The target is a receptor protein-tyrosine kinase from an arthropod, and the sequence shown may be only one domain of it. Enzymes of this family pass signals into cells by phosphorylating tyrosines. The binder is a nanobody, a single antibody domain that meets its target mainly through three loops, CDR1, CDR2 and CDR3. Everything here, shapes and rankings alike, is computed from predicted structures judged at the binding interface; nothing has been measured. Residues are numbered sequentially along each chain.

Target sequence: MSRDIYRADYYRKGGRTMIPVKWMPPEAFLDGVFTTKTDVWSFGVLLWEVMTLGQLPYPGRGNTEVMQLVMDGGRLDSPSNCPAPVYGVMCQCWQRVPEERPTFATVLERLDYCLQVGTSACQPGGDSLRISC

Starting nanobody, the first parent sequence: QVQLQESGGGLVQAGGSLRLSCAASGSDIFILSSGWYRQAPGKQRELVAHSRGLRPAEYADSVKGRFTISRDNAKNTVYLQMNSLKPEDTAVYYCNARIYSDRFGKRDYWGQGTQVTVSS

Computed backbone of the complex, before any changes:
Amino acid sequence: MSRDIYRADYYRKGGRTMIPVKWMPPEAFLDGVFTTKTDVWSFGVLLWEVMTLGQLPYPGRGNTEVMQLVMDGGRLDSPSNCPAPVYGVMCQCWQRVPEERPTFATVLERLDYCLQVGTSACQPGGDSLRISC
Amino acid sequence: QVQLQESGGGLVQAGGSLRLSCAASGSDIFILSSGWYRQAPGKQRELVAHSRGLRPAEYADSVKGRFTISRDNAKNTVYLQMNSLKPEDTAVYYCNARIYSDRFGKRDYWGQGTQVTVSS
């Protein structure tokens, strides 16, 4: 995926403004604020897509419904076979307050740990309790 | 089509209260920011109150403590509660909102205005 697909949807949709809302945190879609922490949120949604093997986020919901859901504290549910620690990283990326979101370095470290401790510690249905954000 | 419609204006005695409403019509819309402006005869339009995203509402100095902007997202309606009204608050009040819709993206809309008259 080109680096510009994220920004292209924001700027290149002709005379109509198109917002990639399903990948945006509240400060981005409400205030047009884009920082490293807004990118961390979007990465969380991308990770969710990877763990669902390419499902679209918020299926059956339009952009306005997603904006309202997110503003009300709603989040994407854990994918079926997603290890609880990996979903935990997604939830950290989706903190309402940008400063509470991890840095990319921390995100990668936590994900790398899941890969290093192997399939048994990170497998779905292990000792881990299912979490919700 | 997205449209803004003000209501709730009228004549009120000094010291009284009014609540203005601004209803956004249209399917699948989301209000991103909203505000109230006013224009008295012979004067330039001025900002009264503005609510944007996650930030605290902003008010003109002349109305601070007396006016409150609010919103009901379920009804797509913005309100201006006006208390302790003074004759100098007499003006046409206009609603403004930035609204997202899937059809039109982010667009700014204005209502047609509602008259508020405060008698001595």
């Amino acid at each position: 995926m080109s680096r510009d697909i994220y920004r292209a949807d924001y700027y290149r949709k002709g005379g109509r403004t198109m917002i990639p809302v399903k990948w945006m945190p509240p400060e981005a879609f409400l205030d047009g604020v884009f920082t490293t922490k807004t990118d961390v949120w979007s990465f969380g949604v991308l990770l969710w897509e990877v763990m669902t093997l390419g499902q679209l986020p918020y299926p059956g919901r339009g952009n306005t419904e997603v904006m309202q859901l997110v503003m009300d504290g709603g989040r994407l549910d854990s994918p079926s076979n997603c290890p609880a620690p990996v979903y935990g990283v997604m939830c950290q990326c989706w903190q309402r307050v940008p400063e509470e979101r991890p840095t990319f370095a921390t995100v990668l470290e936590r994900l790398d740990y899941c890969l290093q401790v192997g399939t048994s510690a990170c497998q779905p249905g292990g000792d881990s309790l299912r979490i919700s954000c | 089509q997205v449209q803004l419609q003000e209501s709730g204006g009228g004549l009120v005695q000094a010291g009284g209260s009014l609540r203005l409403s601004c209803a956004a019509s249209g399917s699948d819309i989301f209000i991103l920011s909203s505000g109230w402006y006013r224009q008295a005869p012979g004067k330039q339009r001025e900002l009264v109150a503005h609510s944007r995203g996650l930030r605290p509402a902003e008010y003109a100095d002349s109305v601070k403590g007396r006016f409150t902007i609010s919103r009901d997202n379920a009804k797509n309606t913005v309100y201006l509660q006006m208390n302790s009204l003074k004759p100098e608050d007499t003006a046409v009040y206009y609603c403004n909102a930035r609204i997202y819709s899937d059809r039109f993206g982010k667009r700014d809309y204005w209502g047609q205005g509602t008259q508020v008259t405060v008698s001595s």

The site on the target combines helical residues (Val21, Phe29, Leu30, Asp31, Asn63, Thr64, Met67, Gln68 and Met71) with loop residues (Tyr10, Tyr11, Gly62 and Arg96). It offers greasy side chains, polar groups and charges close together. In the starting model, the binder's Phe30, Leu54, Tyr100 and Lys106 make the main contacts.

Leu32, in the binder's CDR1, lightly touches the target's Phe29, Leu30 and Met67. What happens when L32K puts a positive charge there?

The swap is computed to be strongly unfavorable, and the parent sequence stays. The model no longer places the binder reliably, so no new contacts can be read. A likely reason is that a charged lysine is poorly suited to such a greasy patch.

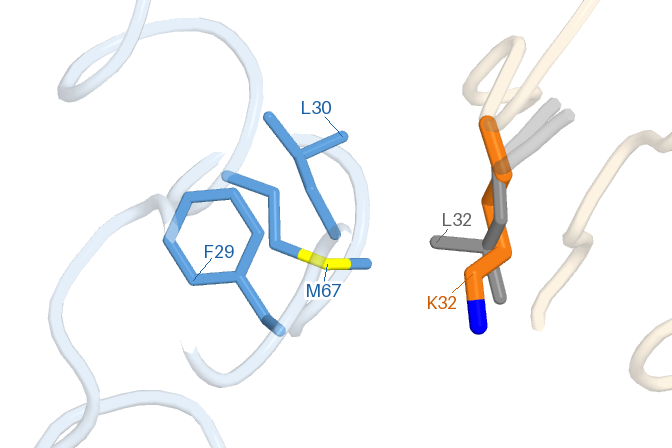
L32K in close-up, with the old side chain gray, the new one orange, and the target's Phe29, Leu30 and Met67 blue. Dashes in these pictures mark polar contacts in a single prediction; the description keeps to bonds found in a majority of the models.

Arg107, in CDR3, has no steady contact with the target. Does reversing its charge with R107D matter?

Hardly: the variant ranks level with the parent sequence, which is kept. Asp107 also touches nothing steadily. Elsewhere, the binder's Asp102 gains hydrogen bonds to the backbone of Asn63 and Thr64 and to Thr64's side chain, yet the ranking does not rise. The contacts do not explain why.

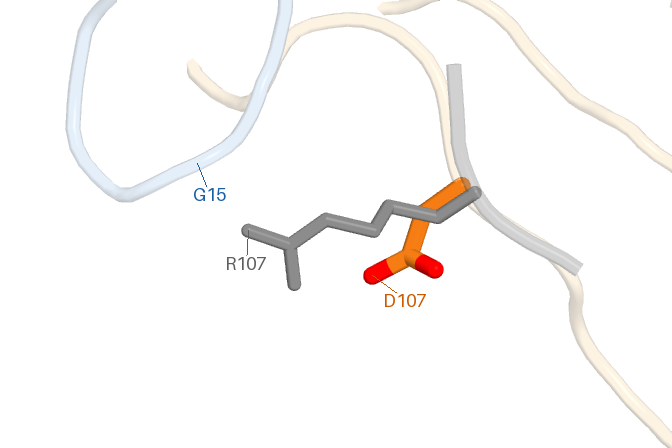
R107D in close-up, with the target's Gly15.

Now take four swaps together, I29V/L32I/Y100H/F104G. In the parent sequence, Ile29 brushes Thr64 and Leu32 lightly touches Phe29, Leu30 and Met67. Tyr100 packs against Ile19, Asn63, Thr64 and Met67 and hydrogen-bonds to Asn63, while Phe104 has no steady contact. Is the set an improvement?

It ranks lower, so none of the four is carried forward. Ile32 now packs on Leu30, and Asp28 (through its backbone) and Asp102 gain hydrogen bonds to Thr64. But His100 keeps only Met67, and Phe30 loses its packing on Thr64. The smaller ring at position 100 may cover less of the target, though the set cannot show which swap costs most.

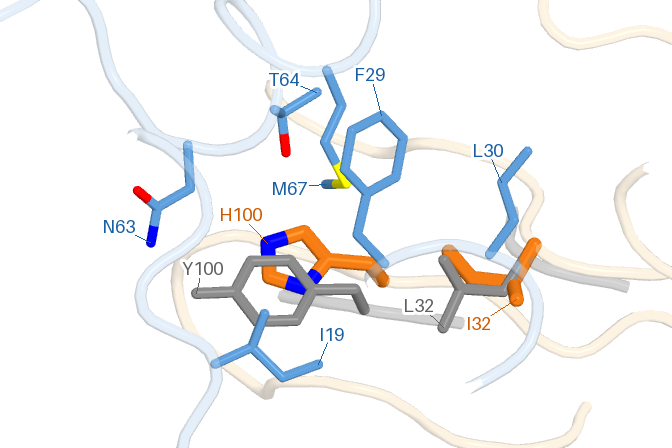
Y100H and L32I in close-up, with the target's Ile19, Phe29, Leu30, Asn63, Thr64 and Met67.

Phe30, in CDR1, packs against Leu30, Thr64, Met67 and Gln68 of the target. Can F30M, which is still greasy but no longer aromatic, do the same job?

This variant is computed to be unfavorable, and phenylalanine stays. Met30 holds on to Thr64 and Met67 but loses Leu30 and Gln68. The binder's Asn73 picks up Gln68, while Leu54 lets go of Glu27. The flat aromatic ring probably covers this surface better than a flexible chain.

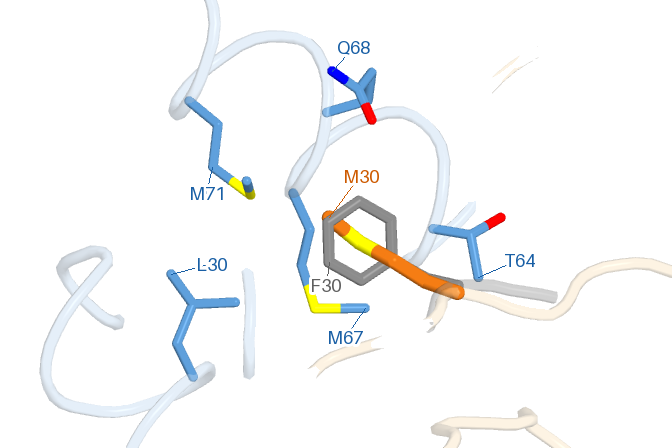
F30M in close-up, with the target's Leu30, Thr64, Met67, Gln68 and Met71.

What if F30M comes with three more swaps, as F30M/R52K/L54R/R103Y? Phe30 has the contacts just described. Arg52 lightly touches Asp31, Leu54 packs on Glu27, Leu30 and Arg96, and Arg103 grazes Arg16.

The combination ranks far lower, and the parent sequence is unchanged. The predicted complex has no dependable arrangement, so the new side chains cannot be assigned contacts. One plausible contributor is Arg54, which would bring a positive charge towards the target's Arg96, but the four effects are not separated.

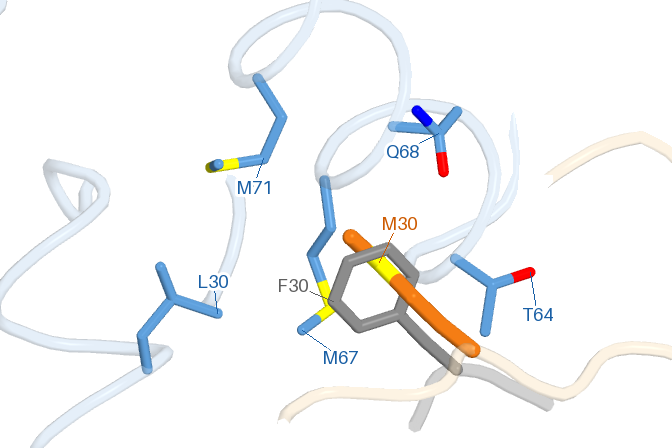
F30M from the four-swap variant in close-up, with the target's Leu30, Thr64, Met67, Gln68 and Met71.

Tyr100 packs on Ile19, Asn63, Thr64 and Met67 and hydrogen-bonds to Asn63. How much depends on that side chain? Y100G removes it.

A great deal, by this prediction: the variant ranks far lower and is not kept. The binder loses its reliable placement altogether. Glycine has no side chain with which to replace tyrosine's contacts, which probably accounts for the loss.

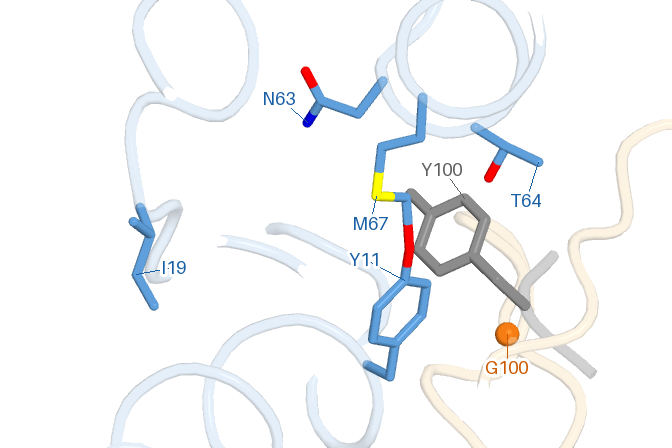
Y100G in close-up, with the target's Tyr11, Ile19, Asn63, Thr64 and Met67.

Would more bulk in CDR1 and CDR2 help? The variant is D28Y/I29M/R52Y/L54F. Asp28 and Ile29 each brush Thr64, Arg52 lightly touches Asp31, and Leu54 packs on Glu27, Leu30 and Arg96.

It ranks lower, and all four original residues remain. Tyr28 and Met29 still only brush Thr64, and Tyr52 still only grazes Asp31. Phe54 packs on Glu27 and Pro98, and its backbone hydrogen-bonds to Asp31, but its packing on Leu30 and Arg96 is gone. Losing arginine's positive charge beside Asp31 may also hurt; the grouping leaves that open.

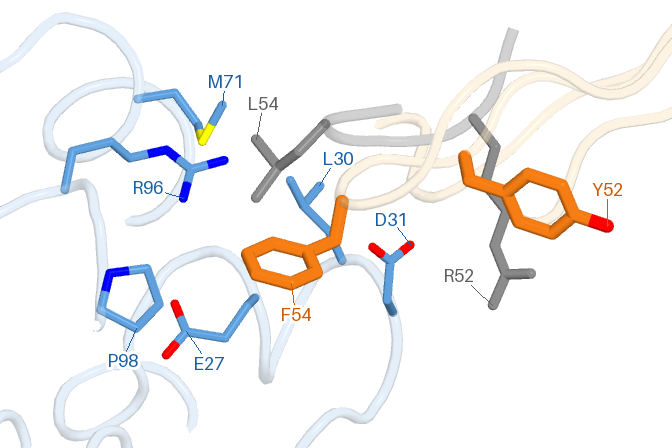
L54F and R52Y in close-up, with the target's Glu27, Leu30, Asp31, Met71, Arg96 and Pro98.

Back to Tyr100 and its contacts with Ile19, Asn63, Thr64 and Met67. Is a small polar residue enough, as in Y100T?

The swap is computed to be strongly unfavorable, so tyrosine stays. Thr100 packs only on Met67. New contacts appear elsewhere: Asp28's backbone hydrogen-bonds to Thr64, Asp102 bonds to Thr64's backbone, and Leu54 packs on Pro26. They do not make up the difference, perhaps because threonine is too small to cover what tyrosine covers.

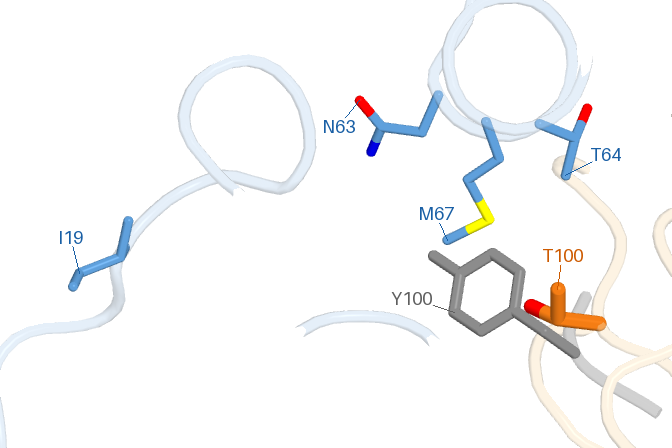
Y100T in close-up, with the target's Ile19, Asn63, Thr64 and Met67.

Next come four positions with little contact, changed together as D28V/I29L/D102S/F104I. Asp28 and Ile29 brush Thr64, Asp102 lightly touches Asn63, and Phe104 has no steady contact. Are such positions free to vary?

Not as a set: the variant ranks far lower and is set aside. No trustworthy placement remains, so no new contacts can be described. The light contacts in the parent sequence do not explain so large a drop, nor do they show which swap is responsible.

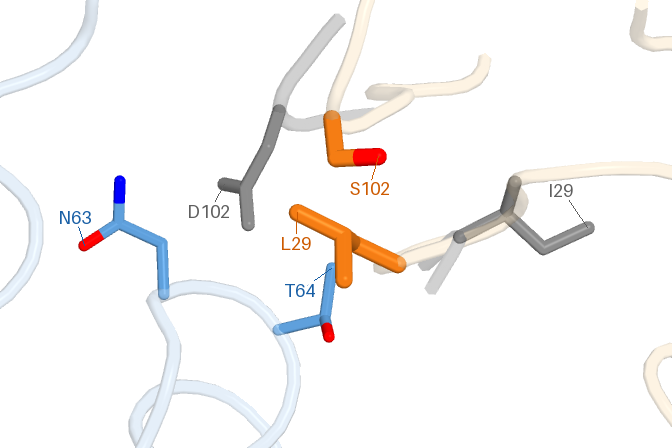
D102S and I29L in close-up, with the variant laid onto the earlier design's pose near the target's Asn63 and Thr64.

What about a set that shifts CDR3 towards negative charge, D28P/R103D/K106E/D108E? Asp28 brushes Thr64, Arg103 grazes Arg16, Lys106 packs on Ile19, and Asp108 has no steady contact.

This one ranks higher, and all four swaps enter the new parent sequence. Glu106 packs on Tyr11, Pro28 still brushes Thr64, and neither Asp103 nor Glu108 has a steady contact. Asp102, itself unchanged, now packs on Thr64 and hydrogen-bonds to its side chain and backbone. Less positive charge near the target's basic residues, such as Arg16, may help, but no single swap can take the credit.

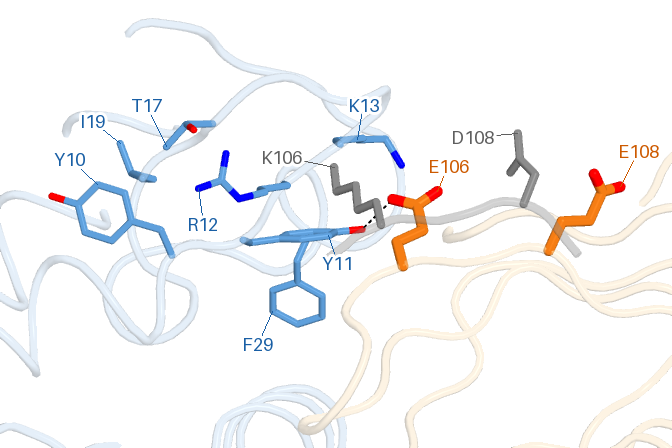
K106E and D108E in close-up, with the target's Tyr10, Tyr11, Arg12, Lys13, Thr17, Ile19 and Phe29.

In this parent sequence, Asp102 packs on Thr64, hydrogen-bonds to its side chain, and also bonds to the backbone of Asn63 and Thr64. Arg52 hydrogen-bonds to Asp31's backbone, while Ile29 and Ser101 brush Thr64. Does I29Q/R52K/S101L/D102Q preserve the fit?

It ranks far lower, and the parent sequence holds. Gln102 keeps the backbone hydrogen bonds but loses the packing and the bond to Thr64's side chain. Lys52 only grazes Asp31, Leu101 has no steady contact, and Gln29 still brushes Thr64. Glutamine's lack of negative charge may matter, but four swaps are mixed here.

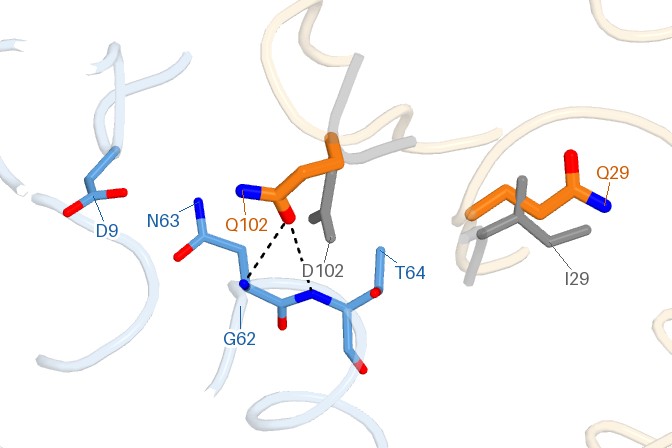
D102Q and I29Q in close-up, with the target's Asp9, Gly62, Asn63 and Thr64.

Can position 102 be tested alone? D102T replaces the aspartate that packs on Thr64 and hydrogen-bonds to it and to Asn63's backbone.

The variant is computed to be unfavorable, and Asp102 is retained. Thr102 merely brushes Thr64, with the hydrogen bonds gone, although Leu54 gains packing on Pro26. Threonine is polar but uncharged, which may make it a weaker partner here.

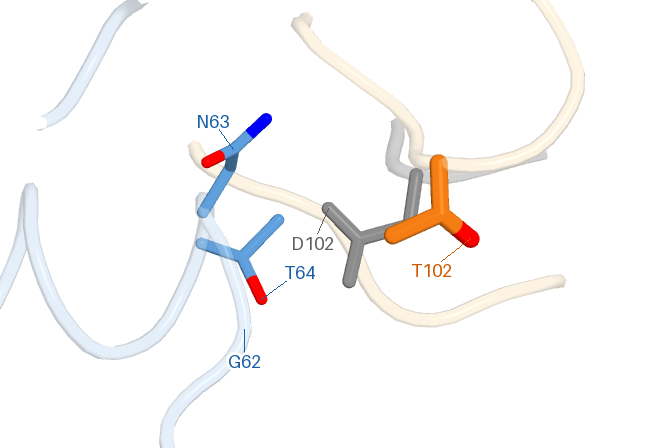
D102T in close-up, with the target's Gly62, Asn63 and Thr64.

Tyr100 now packs on Val21, Asn63, Thr64 and Met67, and still hydrogen-bonds to Asn63. Is greasiness alone sufficient, as in Y100I?

The swap ranks lower, leaving tyrosine in place. Ile100 packs only on Met67. Its side chain has neither an aromatic ring nor a polar group, so it probably cannot serve both the greasy and polar neighbors.

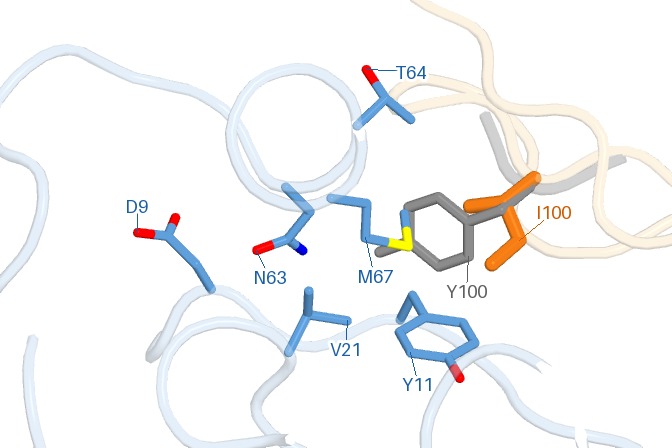
Y100I in close-up, with the target's Asp9, Tyr11, Val21, Asn63, Thr64 and Met67.

Gly53, in CDR2, lightly touches Leu30 and Asp31. Is there room for a large aromatic side chain, as in G53Y?

There is, according to the model: the swap is computed to be favorable and joins the parent sequence. Tyr53 packs on Leu30 and Met71, while neighboring Leu54 gives up its packing on Leu30. The likely gain is an aromatic surface against greasy residues that glycine could barely reach.

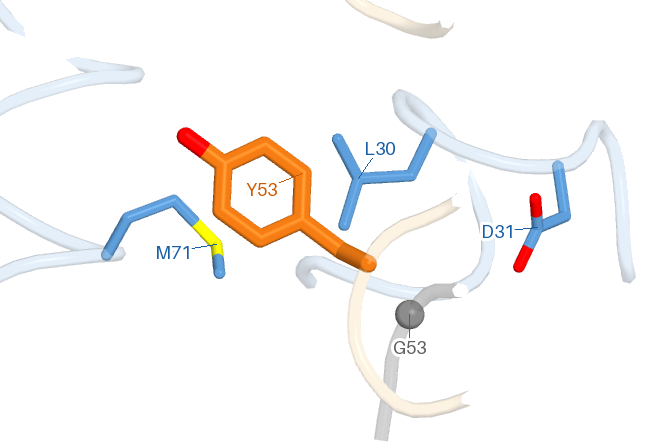
G53Y in close-up, with the target's Leu30, Asp31 and Met71.

Could that region be refined with Y53F/L54I/S101I/G105E? Tyr53 packs on Leu30 and Met71, Leu54 on Arg96, Ser101 brushes Thr64, and Gly105 has no steady contact.

The set ranks far lower, and the parent sequence stands. The binder's placement becomes unreliable, so its contacts say nothing about the cause. The result does not show that losing tyrosine's hydroxyl group is to blame.

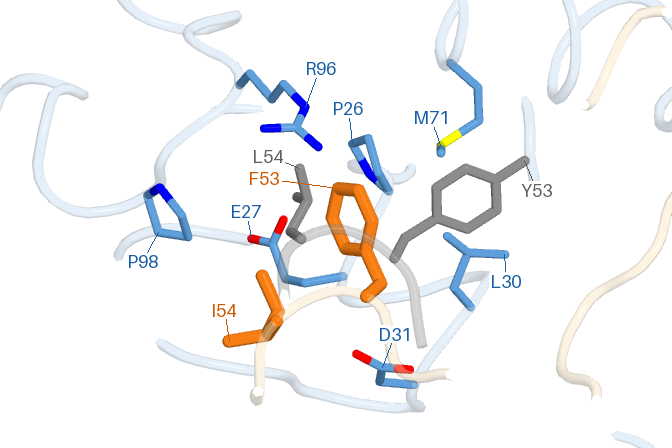
Y53F and L54I in close-up, with the target's Pro26, Glu27, Leu30, Asp31, Met71, Arg96 and Pro98.

Finally, consider I29V/L32V/L54F/Y100K. Ile29 brushes Thr64, Leu32 packs on Phe29 and Leu30, Leu54 packs on Arg96, and Tyr100 packs on Met67. Does a different set of contacts do better?

It ranks level, so the parent sequence is retained. The binder shifts its position. Lys100 packs on Met67 and hydrogen-bonds to Phe29's backbone, Phe54 packs on Pro26, Leu30, Met71 and Arg96, and Phe104 gains Val21. Val29 still brushes Thr64, but Val32 only grazes Leu30, Arg98 loses its hydrogen bond to Leu30's backbone, and Glu106 loses Tyr11. Gains and losses may roughly cancel.

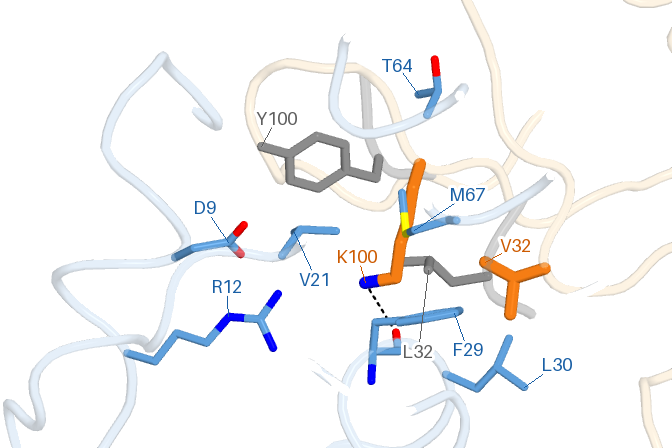
Y100K and L32V in close-up, with the target's Asp9, Arg12, Val21, Phe29, Leu30, Thr64 and Met67.

The best design overall is therefore the parent sequence carrying D28P/R103D/K106E/D108E and G53Y, which ranks far higher than the starting nanobody.

Final sequence: QVQLQESGGGLVQAGGSLRLSCAASGSPIFILSSGWYRQAPGKQRELVAHSRYLRPAEYADSVKGRFTISRDNAKNTVYLQMNSLKPEDTAVYYCNARIYSDDFGEREYWGQGTQVTVSS

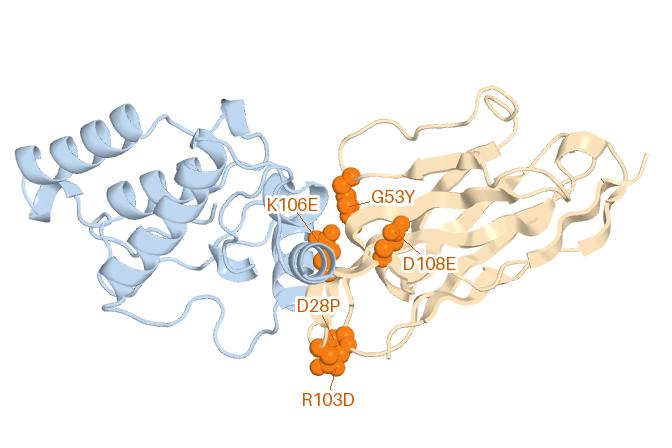
The whole final complex, with the target pale blue, the binder pale orange, and the side chains that differ from the start shown as orange spheres.

What, then, does this target want from a binder? The predictions favor aromatic side chains at positions 30 and 53, against the greasy surface around Leu30, Met67 and Met71. At position 32 they favor a greasy residue and disfavor lysine. Tyrosine is the safest choice at 100: glycine, threonine and isoleucine each rank lower alone, while lysine holds level only in company with other swaps. Aspartate suits 102, beside Asn63 and Thr64; threonine alone ranks lower there, and serine and glutamine appear only in losing sets. Arg52 forms a predicted salt bridge with Asp31 and is worth keeping, though it was never tested alone. Leu54 is also a sensible default, with phenylalanine giving mixed results in combinations. Glu106 belongs to a favorable set and meets Tyr11, but its own share is unknown. Above all, avoid stripping side chains from the central contacts, placing a charge in the greasy patch at 32, or assuming that lightly touching positions can be changed freely together.